The target is the HTH-type transcriptional regulator GadX from Sphingobacterium spiritivorum.

Target sequence: MEPHWLCSPIFFKKINIREHAVKKEIAQGSEPFTILRDRLICQLHRPWPALEILASEHNMSKTKFVQSFTRIFGKNYSQFYLDARMEKAAKMILEGVSISVTGMEVGYTNLGHFSKIFKRYYGISPRKYAKKKEIILAQTHPTVA

Starting binder sequence: NPPSEGPVDEDDLDELEDLLDRVEDAPDFRLLRRAERLLRRLYRDHPDDDEVRYQVERYKYVAEEARQ

The two are predicted to dock like this:
């Protein structure tokens, strides 16, 4: 059973909404992007919908939707997706969830691909990331004994 | 395919990770073959271990990229 907090935006540091931009988009008749954010972070294990579908759901052209998304989230759809998946993956790994389960839960069907993306994002492989606390402590707080 | 009674050797997993990291950063077929031999032993001894199975998938990906 996945902890409920993994689906809440308060557990993501990089998935933030610029509230000023949201108020502007609501005034233009757009659905609140807060609902979209919450939906997307709760289904990271699934393929994300095509931008055309999301734009239609928000009564926008694709161009308008992409502009609004970037304005509100401060990053494009692909980067939002990458950040959300990698941030959830890192938290799951540090909590002791296996790498195989983690990769699948953040939407990767190829675990080798997951490992490469994770390593590119964090600079080290998922297994080494799980051991990061021990490695960091050994480098910064060496003991005499 | 009888599983080992003990857990997978963490030093073996660390070595495999290092080999695959190095090949992924810069293709080296000697290191890749060394990783393959280590992985074959780990899989023989621990065929149902989740981390070993993950390493099989990682090895396949890294090996395929090295051939390109």
């Amino acid at each position: 059973m996945e902890p409920h907090w993994l689906c809440s935006p308060i557990f993501f540091k990089k998935i933030n909404i610029r509230e000023h931009a949201v108020k502007k988009e609501i005034a233009q008749g757009s659905e609140p992007f807060t609902i979209l954010r919450d939906r997307l972070i709760c289904q990271l294990h699934r393929p994300w919908p095509a931008l055309e579908i999301l734009a239609s759901e928000h009564n926008m052209s694709k161009t308008k939707f992409v502009q609004s998304f970037t304005r509100i989230f401060g990053k494009n759809y692909s980067q939002f997706y990458l950040d959300a998946r990698m941030e959830k993956a890192a938290k799951m790994i540090l909590e002791g969830v296996s790498i195989s389960v983690t990769g699948m839960e953040v939407g990767y069907t190829n675990l080798g691909h997951f490992s490469k993306i994770f390593k590119r994002y964090y600079g080290i492989s998922p297994r080494k990331y799980a051991k990061k606390k021990e490695i960091i402590l050994a480098q910064t707080h060496p003991t005499v004994a | 395919n009888p599983p080992s009674e003990g857990p997978v050797d963490e030093d073996d997993l660390d070595e495999l990770e290092d080999l695959l990291d190095r090949v992924e950063d810069a293709p080296d077929f000697r290191l890749l073959r060394r990783a393959e031999r280590l992985l074959r032993r780990l899989y023989r001894d621990h065929p149902d271990d989740d981390e070993v199975r993950y390493q099989v998938e990682r090895y396949k990906y890294v090996a395929e990229e090295a051939r390109q």

All structures and binding effects here are model predictions, and experiments might show something different.

## Mutant 1

Problem: On binder helix 1, Glu17 hydrogen-bonds to target Ser125 and rests against Arg127 and Lys128. On helix 3, Asp50 hydrogen-bonds to target Ser98 and Ser100. What do E17N and D50E do?

Solution: They bring a large predicted loss. Asn17 gives up Lys128, Glu50 gives up Ser100, and salt bridges to target Lys119 and Lys131 disappear elsewhere. The longer Glu50 may shift the binder, though neither replacement is isolated.

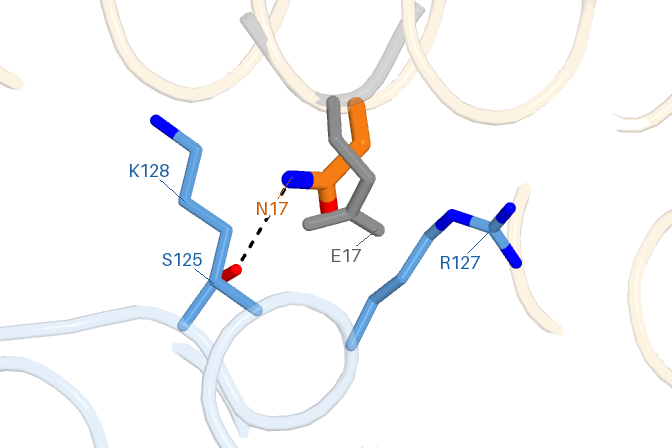
E17N beside target Ser125, Arg127 and Lys128, with the old side chain gray, the new one orange and target residues blue. Only one of the repeated predictions is pictured each time, with dashes for its possible hydrogen bonds; the description keeps to bonds found in a majority of the models.

## Mutant 2

Problem: Binder Glu24 lies against target Lys116 and forms a salt bridge with Lys119, while binder Tyr61 covers target Gly112, His113 and Lys116. How do E24Q and Y61Q fare?

Solution: The mutant ranks far lower, with no reliable binding pose. Glutamine probably replaces neither the acid's charge nor the ring's broad surface.

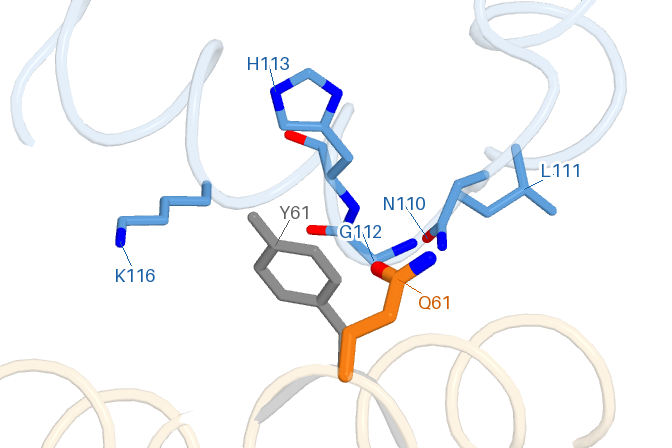
Y61Q overlaid on the earlier pose, near target Gly112, His113 and Lys116.

## Mutant 3

Problem: Binder Asp25 pairs with target Lys119, and binder Glu65 lies along and pairs with target Lys116. What follows from D25E and E65D, which preserve charge?

Solution: A predicted loss follows. Both new acids only graze their lysines, and binder Asp21 and Glu24 also lose contacts. Side-chain length appears to matter as well as charge.

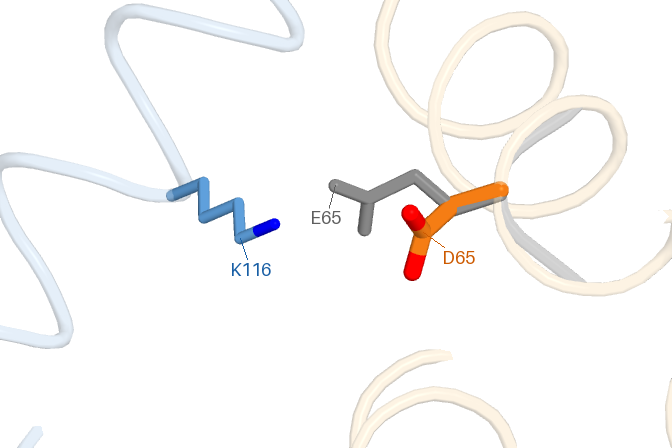
E65D beside target Lys116.

## Mutant 4

Problem: Binder Glu10 forms salt bridges with target Arg127 and Lys131. Binder Asp21 does so with target Lys119 and Lys128, and makes a backbone hydrogen bond with Lys119. What about E10D with D21R?

Solution: The predicted loss is large, and the binder's placement becomes uncertain. Arg21 would put positive charge among lysines, and Asp10 may fall short of its partners.

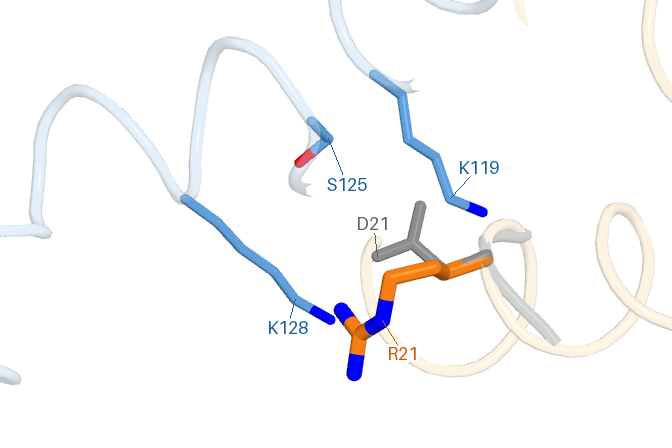
D21R overlaid on the earlier pose, near target Lys119, Ser125 and Lys128.

## Mutant 5

Problem: Binder Glu10 and Glu17 both meet target Arg127, with Glu17 also hydrogen-bonding to Ser125. How does the hydrophobic pair E10L and E17I compare?

Solution: It ranks far below the best design so far, without a dependable pose. Neither side chain can form salt bridges or hydrogen bonds, which this polar patch likely requires.

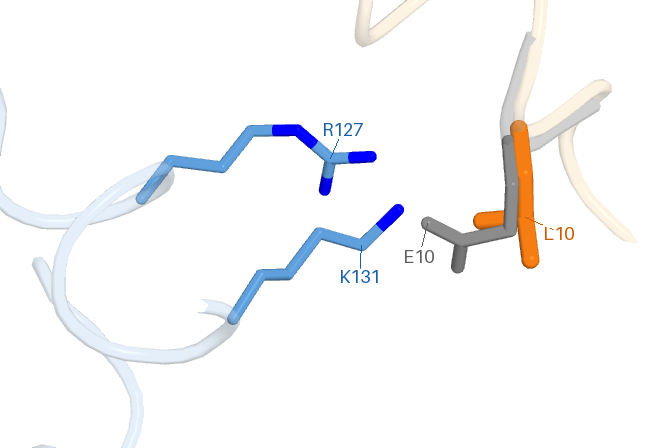
E10L overlaid on the earlier pose, near target Arg127 and Lys131.

## Mutant 6

Problem: Binder Glu24 and Tyr61 contact target Lys116 from different helices. What happens with E24P and Y61I?

Solution: A large predicted loss results, and no convincing complex emerges. Proline removes the charge facing target Lys119 and may distort helix 1, while isoleucine lacks tyrosine's flat face.

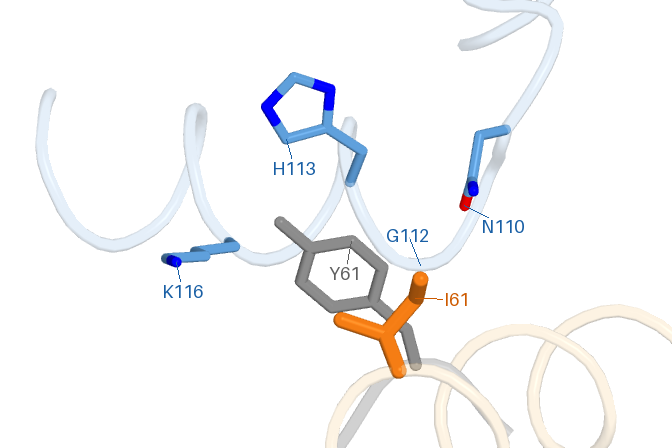
Y61I near target Asn110, Gly112, His113 and Lys116.

## Mutant 7

Problem: Binder Glu24 pairs with target Lys119, and Glu51, on binder helix 3, with target Arg127. What is the effect of E24A and E51Q?

Solution: The mutant ranks much lower and has no trustworthy pose. Neutralizing both acids plausibly weakens the attraction to this positively charged surface.

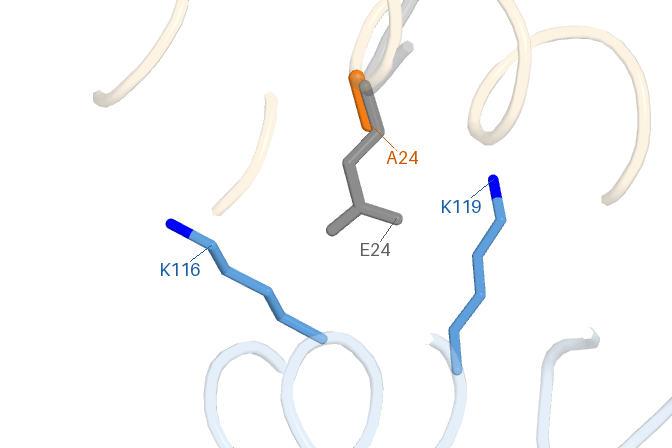
E24A near target Lys116 and Lys119.

## Mutant 8

Problem: Binder Tyr54 sits against target Ile99, Leu111 and Ser115, hydrogen-bonding to the serine. Its neighbor Gln55 only brushes target Arg127. How do Y54F and Q55Y rank?

Solution: They rank lower. Phe54 keeps Ile99 and Leu111 but loses Ser115, and Tyr55 remains marginal. Binder Glu17 gains packing against target Ser125, while Asp21 loses its backbone hydrogen bond with target Lys119. The missing hydroxyl at position 54 is a likely contributor.

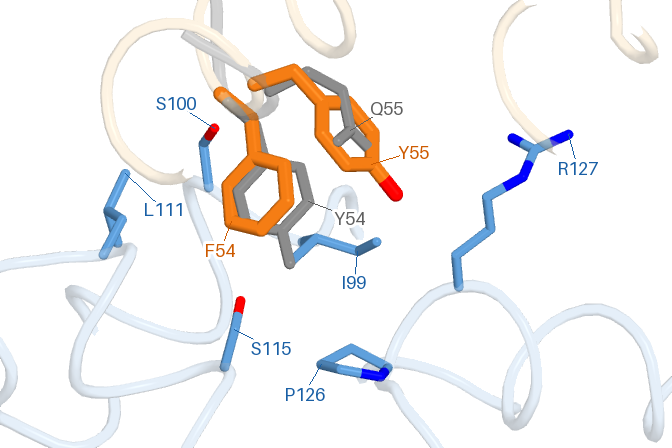
Y54F and Q55Y with target Ile99, Leu111, Ser115 and Arg127.

## Mutant 9

Problem: Binder Glu17 hydrogen-bonds to target Ser125. Binder Arg58 leans on target Ser115, close to the like charge of Lys119. What do E17Y and R58L yield?

Solution: They yield a large predicted loss and an unresolved pose. Any relief from charge repulsion seems outweighed, perhaps because tyrosine crowds position 17 or leucine suits its polar surroundings poorly.

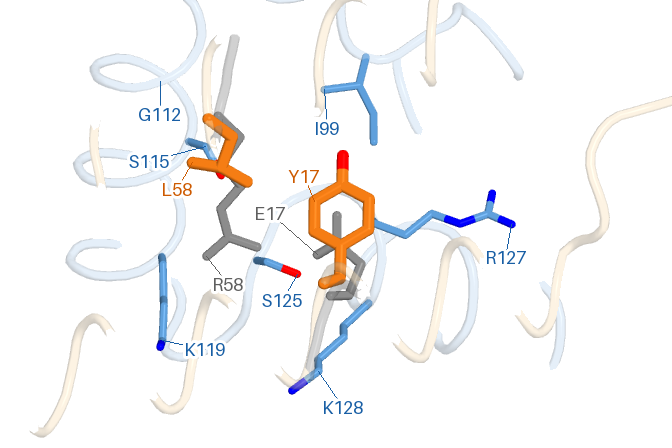
E17Y and R58L with target Ser115, Lys119, Ser125, Arg127 and Lys128.

## Mutant 10

Problem: Binder Glu17 touches target Ser125, Arg127 and Lys128, whereas Lys60, on binder helix 3, has no lasting target contact. What comes of E17N with K60R?

Solution: This is a predicted gain, and the mutant becomes the best design so far, so both replacements carry forward. Asn17 keeps Ser125 and Arg127, and Arg60 makes no stable contact. Binder Asp21 trades its salt bridge with target Lys119 for a hydrogen bond to Ser125, possibly using room left by the shorter asparagine. Credit cannot be divided, but the result points to D50E as the likelier liability in mutant 1.

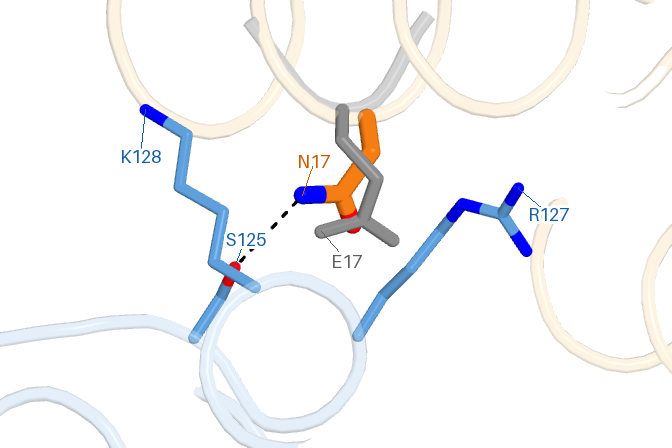
E17N beside target Ser125, Arg127 and Lys128.

## Mutant 11

Problem: In the new best design so far, binder Asp14 pairs with target Arg127, and binder Glu57 rests on target Leu111. How do D14Q and E57V perform?

Solution: They rank far lower, leaving the pose in doubt. Gln14 lacks the charge for a salt bridge, and valine may be too short to reach Leu111 and less comfortable in a helix.

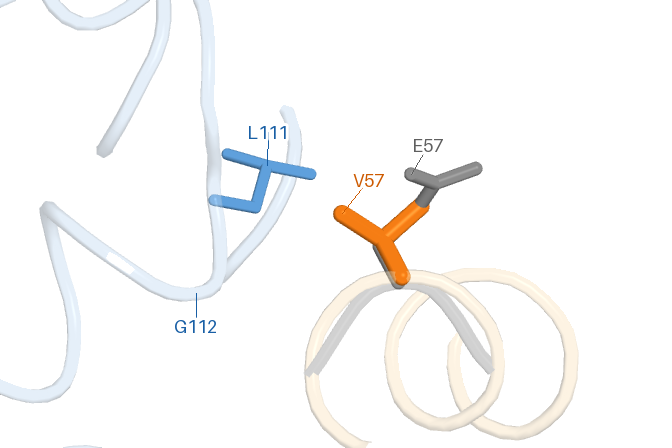
E57V overlaid on the earlier pose, near target Leu111 and Gly112.

## Mutant 12

Problem: Binder Asp50 hydrogen-bonds to target Ser98, and binder Tyr54 touches target Ile99, Leu111 and Ser115. What do the larger side chains of D50Y and Y54W do?

Solution: The predicted loss is large, with no settled docking arrangement. The rings may crowd this end of the interface, and tryptophan lacks the hydroxyl that meets Ser115.

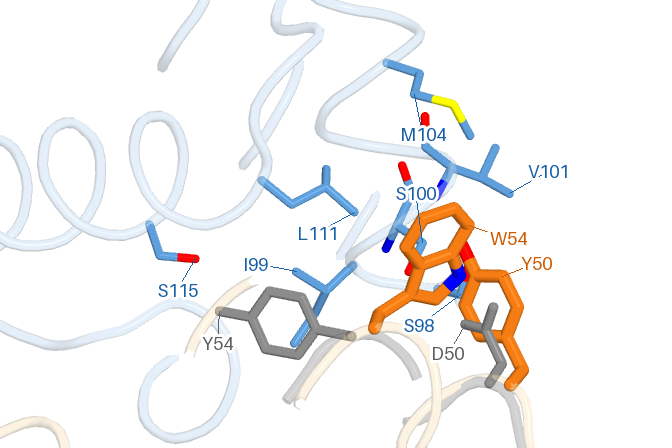
Y54W and D50Y overlaid on the earlier pose, near target Ser98, Ile99, Leu111 and Ser115.

## Mutant 13

Problem: Binder Leu13 lies against target Arg127, and binder Glu65 pairs with target Lys116. Where does L13Y with E65D rank?

Solution: It ranks far lower, and its pose is unreliable. Tyrosine may be too bulky beside Arg127, while Asp65 probably reaches Lys116 poorly, as in mutant 3.

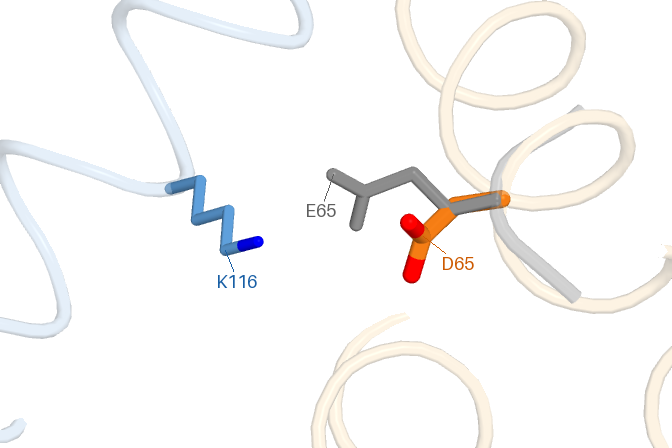
E65D overlaid on the earlier pose, near target Lys116.

## Mutant 14

Problem: Binder Leu13 and Asp14 share target Arg127, through packing and a salt bridge respectively. What results from L13Y and D14I?

Solution: The result is a large predicted loss with no clear pose. Adding bulk while removing a countercharge likely disrupts the arginine's surroundings.

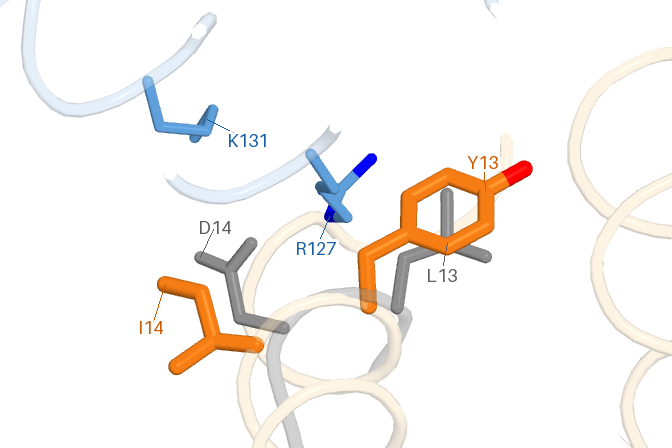
L13Y and D14I overlaid on the earlier pose, near target Arg127 and Lys131.

## Mutant 15

Problem: Binder Asn17 hydrogen-bonds to target Ser125 and touches Arg127, while binder Asp50 hydrogen-bonds to target Ser98. How do N17M and D50E compare?

Solution: The mutant falls far lower in rank and cannot be placed reliably. Methionine is a poor hydrogen-bond partner for Ser125, and Glu50 may again be too long.

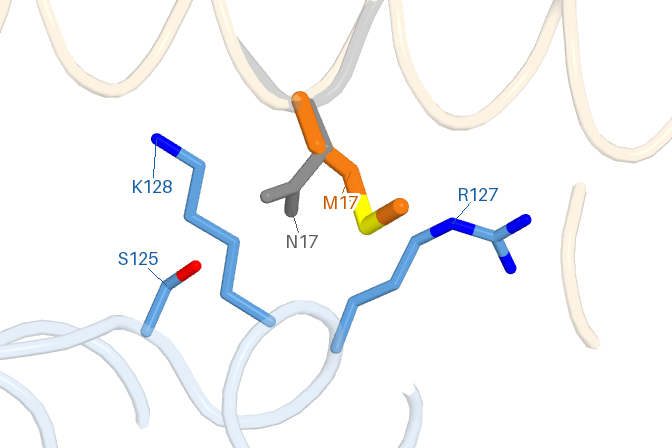
N17M overlaid on the earlier pose, near target Ser125, Arg127 and Lys128.

## Mutant 16

Problem: Binder Leu13 contacts target Arg127, and binder Glu65 contacts target Lys116. What happens when L13F accompanies E65D?

Solution: The predicted loss is large and the pose uncertain. Phenylalanine does no evident good in place of mutant 13's tyrosine, so ring bulk, the shortened acid or both may be responsible.

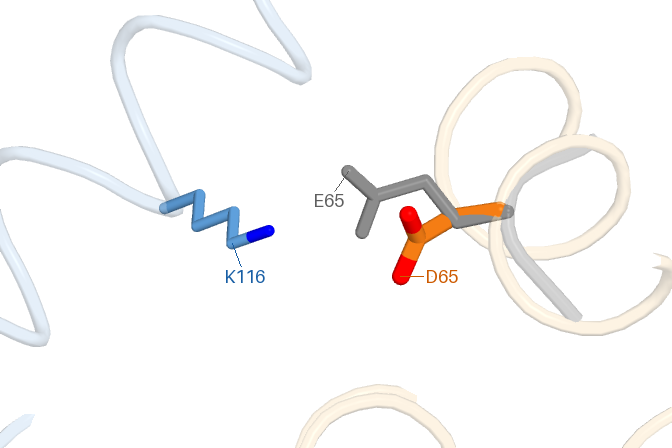
E65D overlaid on the earlier pose, near target Lys116.

## Mutant 17

Problem: Binder Tyr54 covers target Ile99 and Leu111, and binder Glu65 pairs with target Lys116. What is the effect of Y54E and E65I?

Solution: The mutant ranks much lower, with no credible pose. A charge now faces hydrophobic residues and a hydrophobic group faces lysine, both probably mismatches.

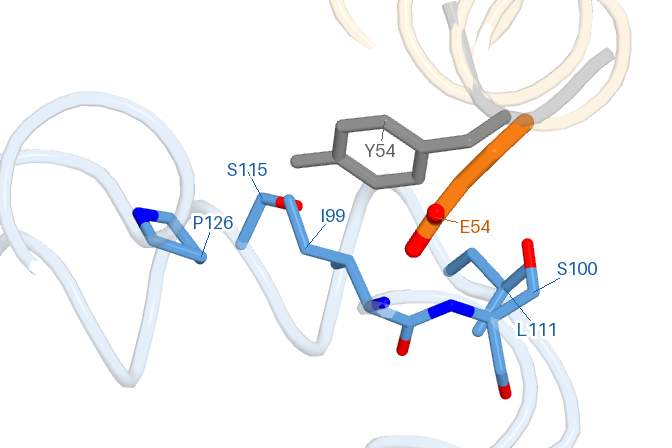
Y54E overlaid on the earlier pose, near target Ile99, Leu111 and Ser115.

## Mutant 18

Problem: Neither Asp11, on binder helix 1, nor Tyr43, on helix 2, keeps a persistent contact with the target. What do D11A and Y43F do?

Solution: They give a predicted gain, and both are kept. Neither new residue holds onto the target, so contacts do not explain the result. Alanine favors helices and might steady the fold, but neither replacement is tested alone.

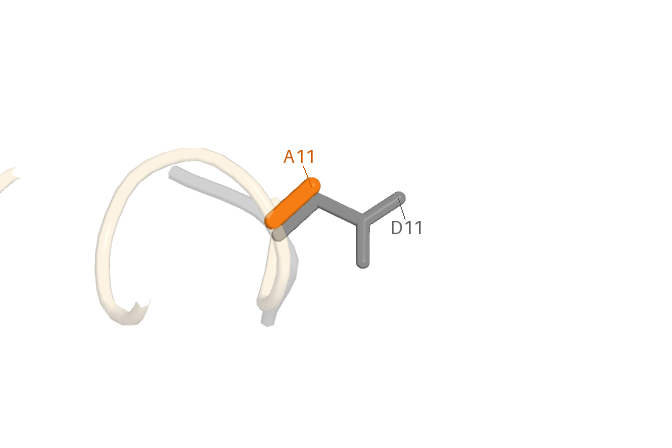
D11A, with no target residue close enough to be drawn.

## What the predictions favor

The best design overall is mutant 18, carrying D11A, E17N, Y43F and K60R. It ranks far higher than the start, and its interface is predicted with confidence.

Final binder sequence: NPPSEGPVDEADLDELNDLLDRVEDAPDFRLLRRAERLLRRLFRDHPDDDEVRYQVERYRYVAEEARQ

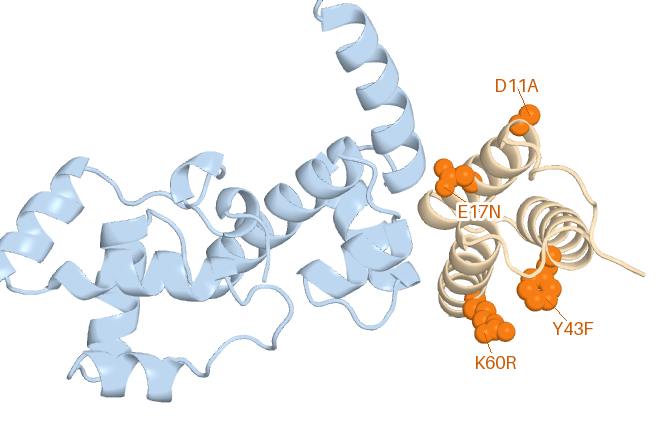
The whole final complex, with the target pale blue, the binder pale orange and side chains that differ from the start as orange spheres.

Because replacements come in pairs, preferences at single positions are inferences. The predictions favor acids of suitable length facing the target's positive charges. Binder Glu10, Asp14 and Glu51 meet target Arg127, with Glu10 also reaching Lys131. Binder Asp18 and Asp21 meet target Lys128, Glu24 and Asp25 meet Lys119, and Glu65 meets Lys116.

Between these charges, the predictions favor leucine at binder position 13 against target Arg127 and a compact polar residue, asparagine, at 17 beside target Ser125. On helix 3, they favor Tyr54 for packing on target Ile99 and Leu111 while hydrogen-bonding to Ser115, Glu57 against Leu111, and Tyr61 across Asn110, Gly112, His113 and Lys116.

They generally disfavor removing or reversing the binder's interface charges, shortening Glu65, enlarging Leu13 or Asp50, putting hydrophobic residues at 17, and replacing either interface tyrosine. Both predicted gains leave most of this network intact and include replacements outside the contact surface.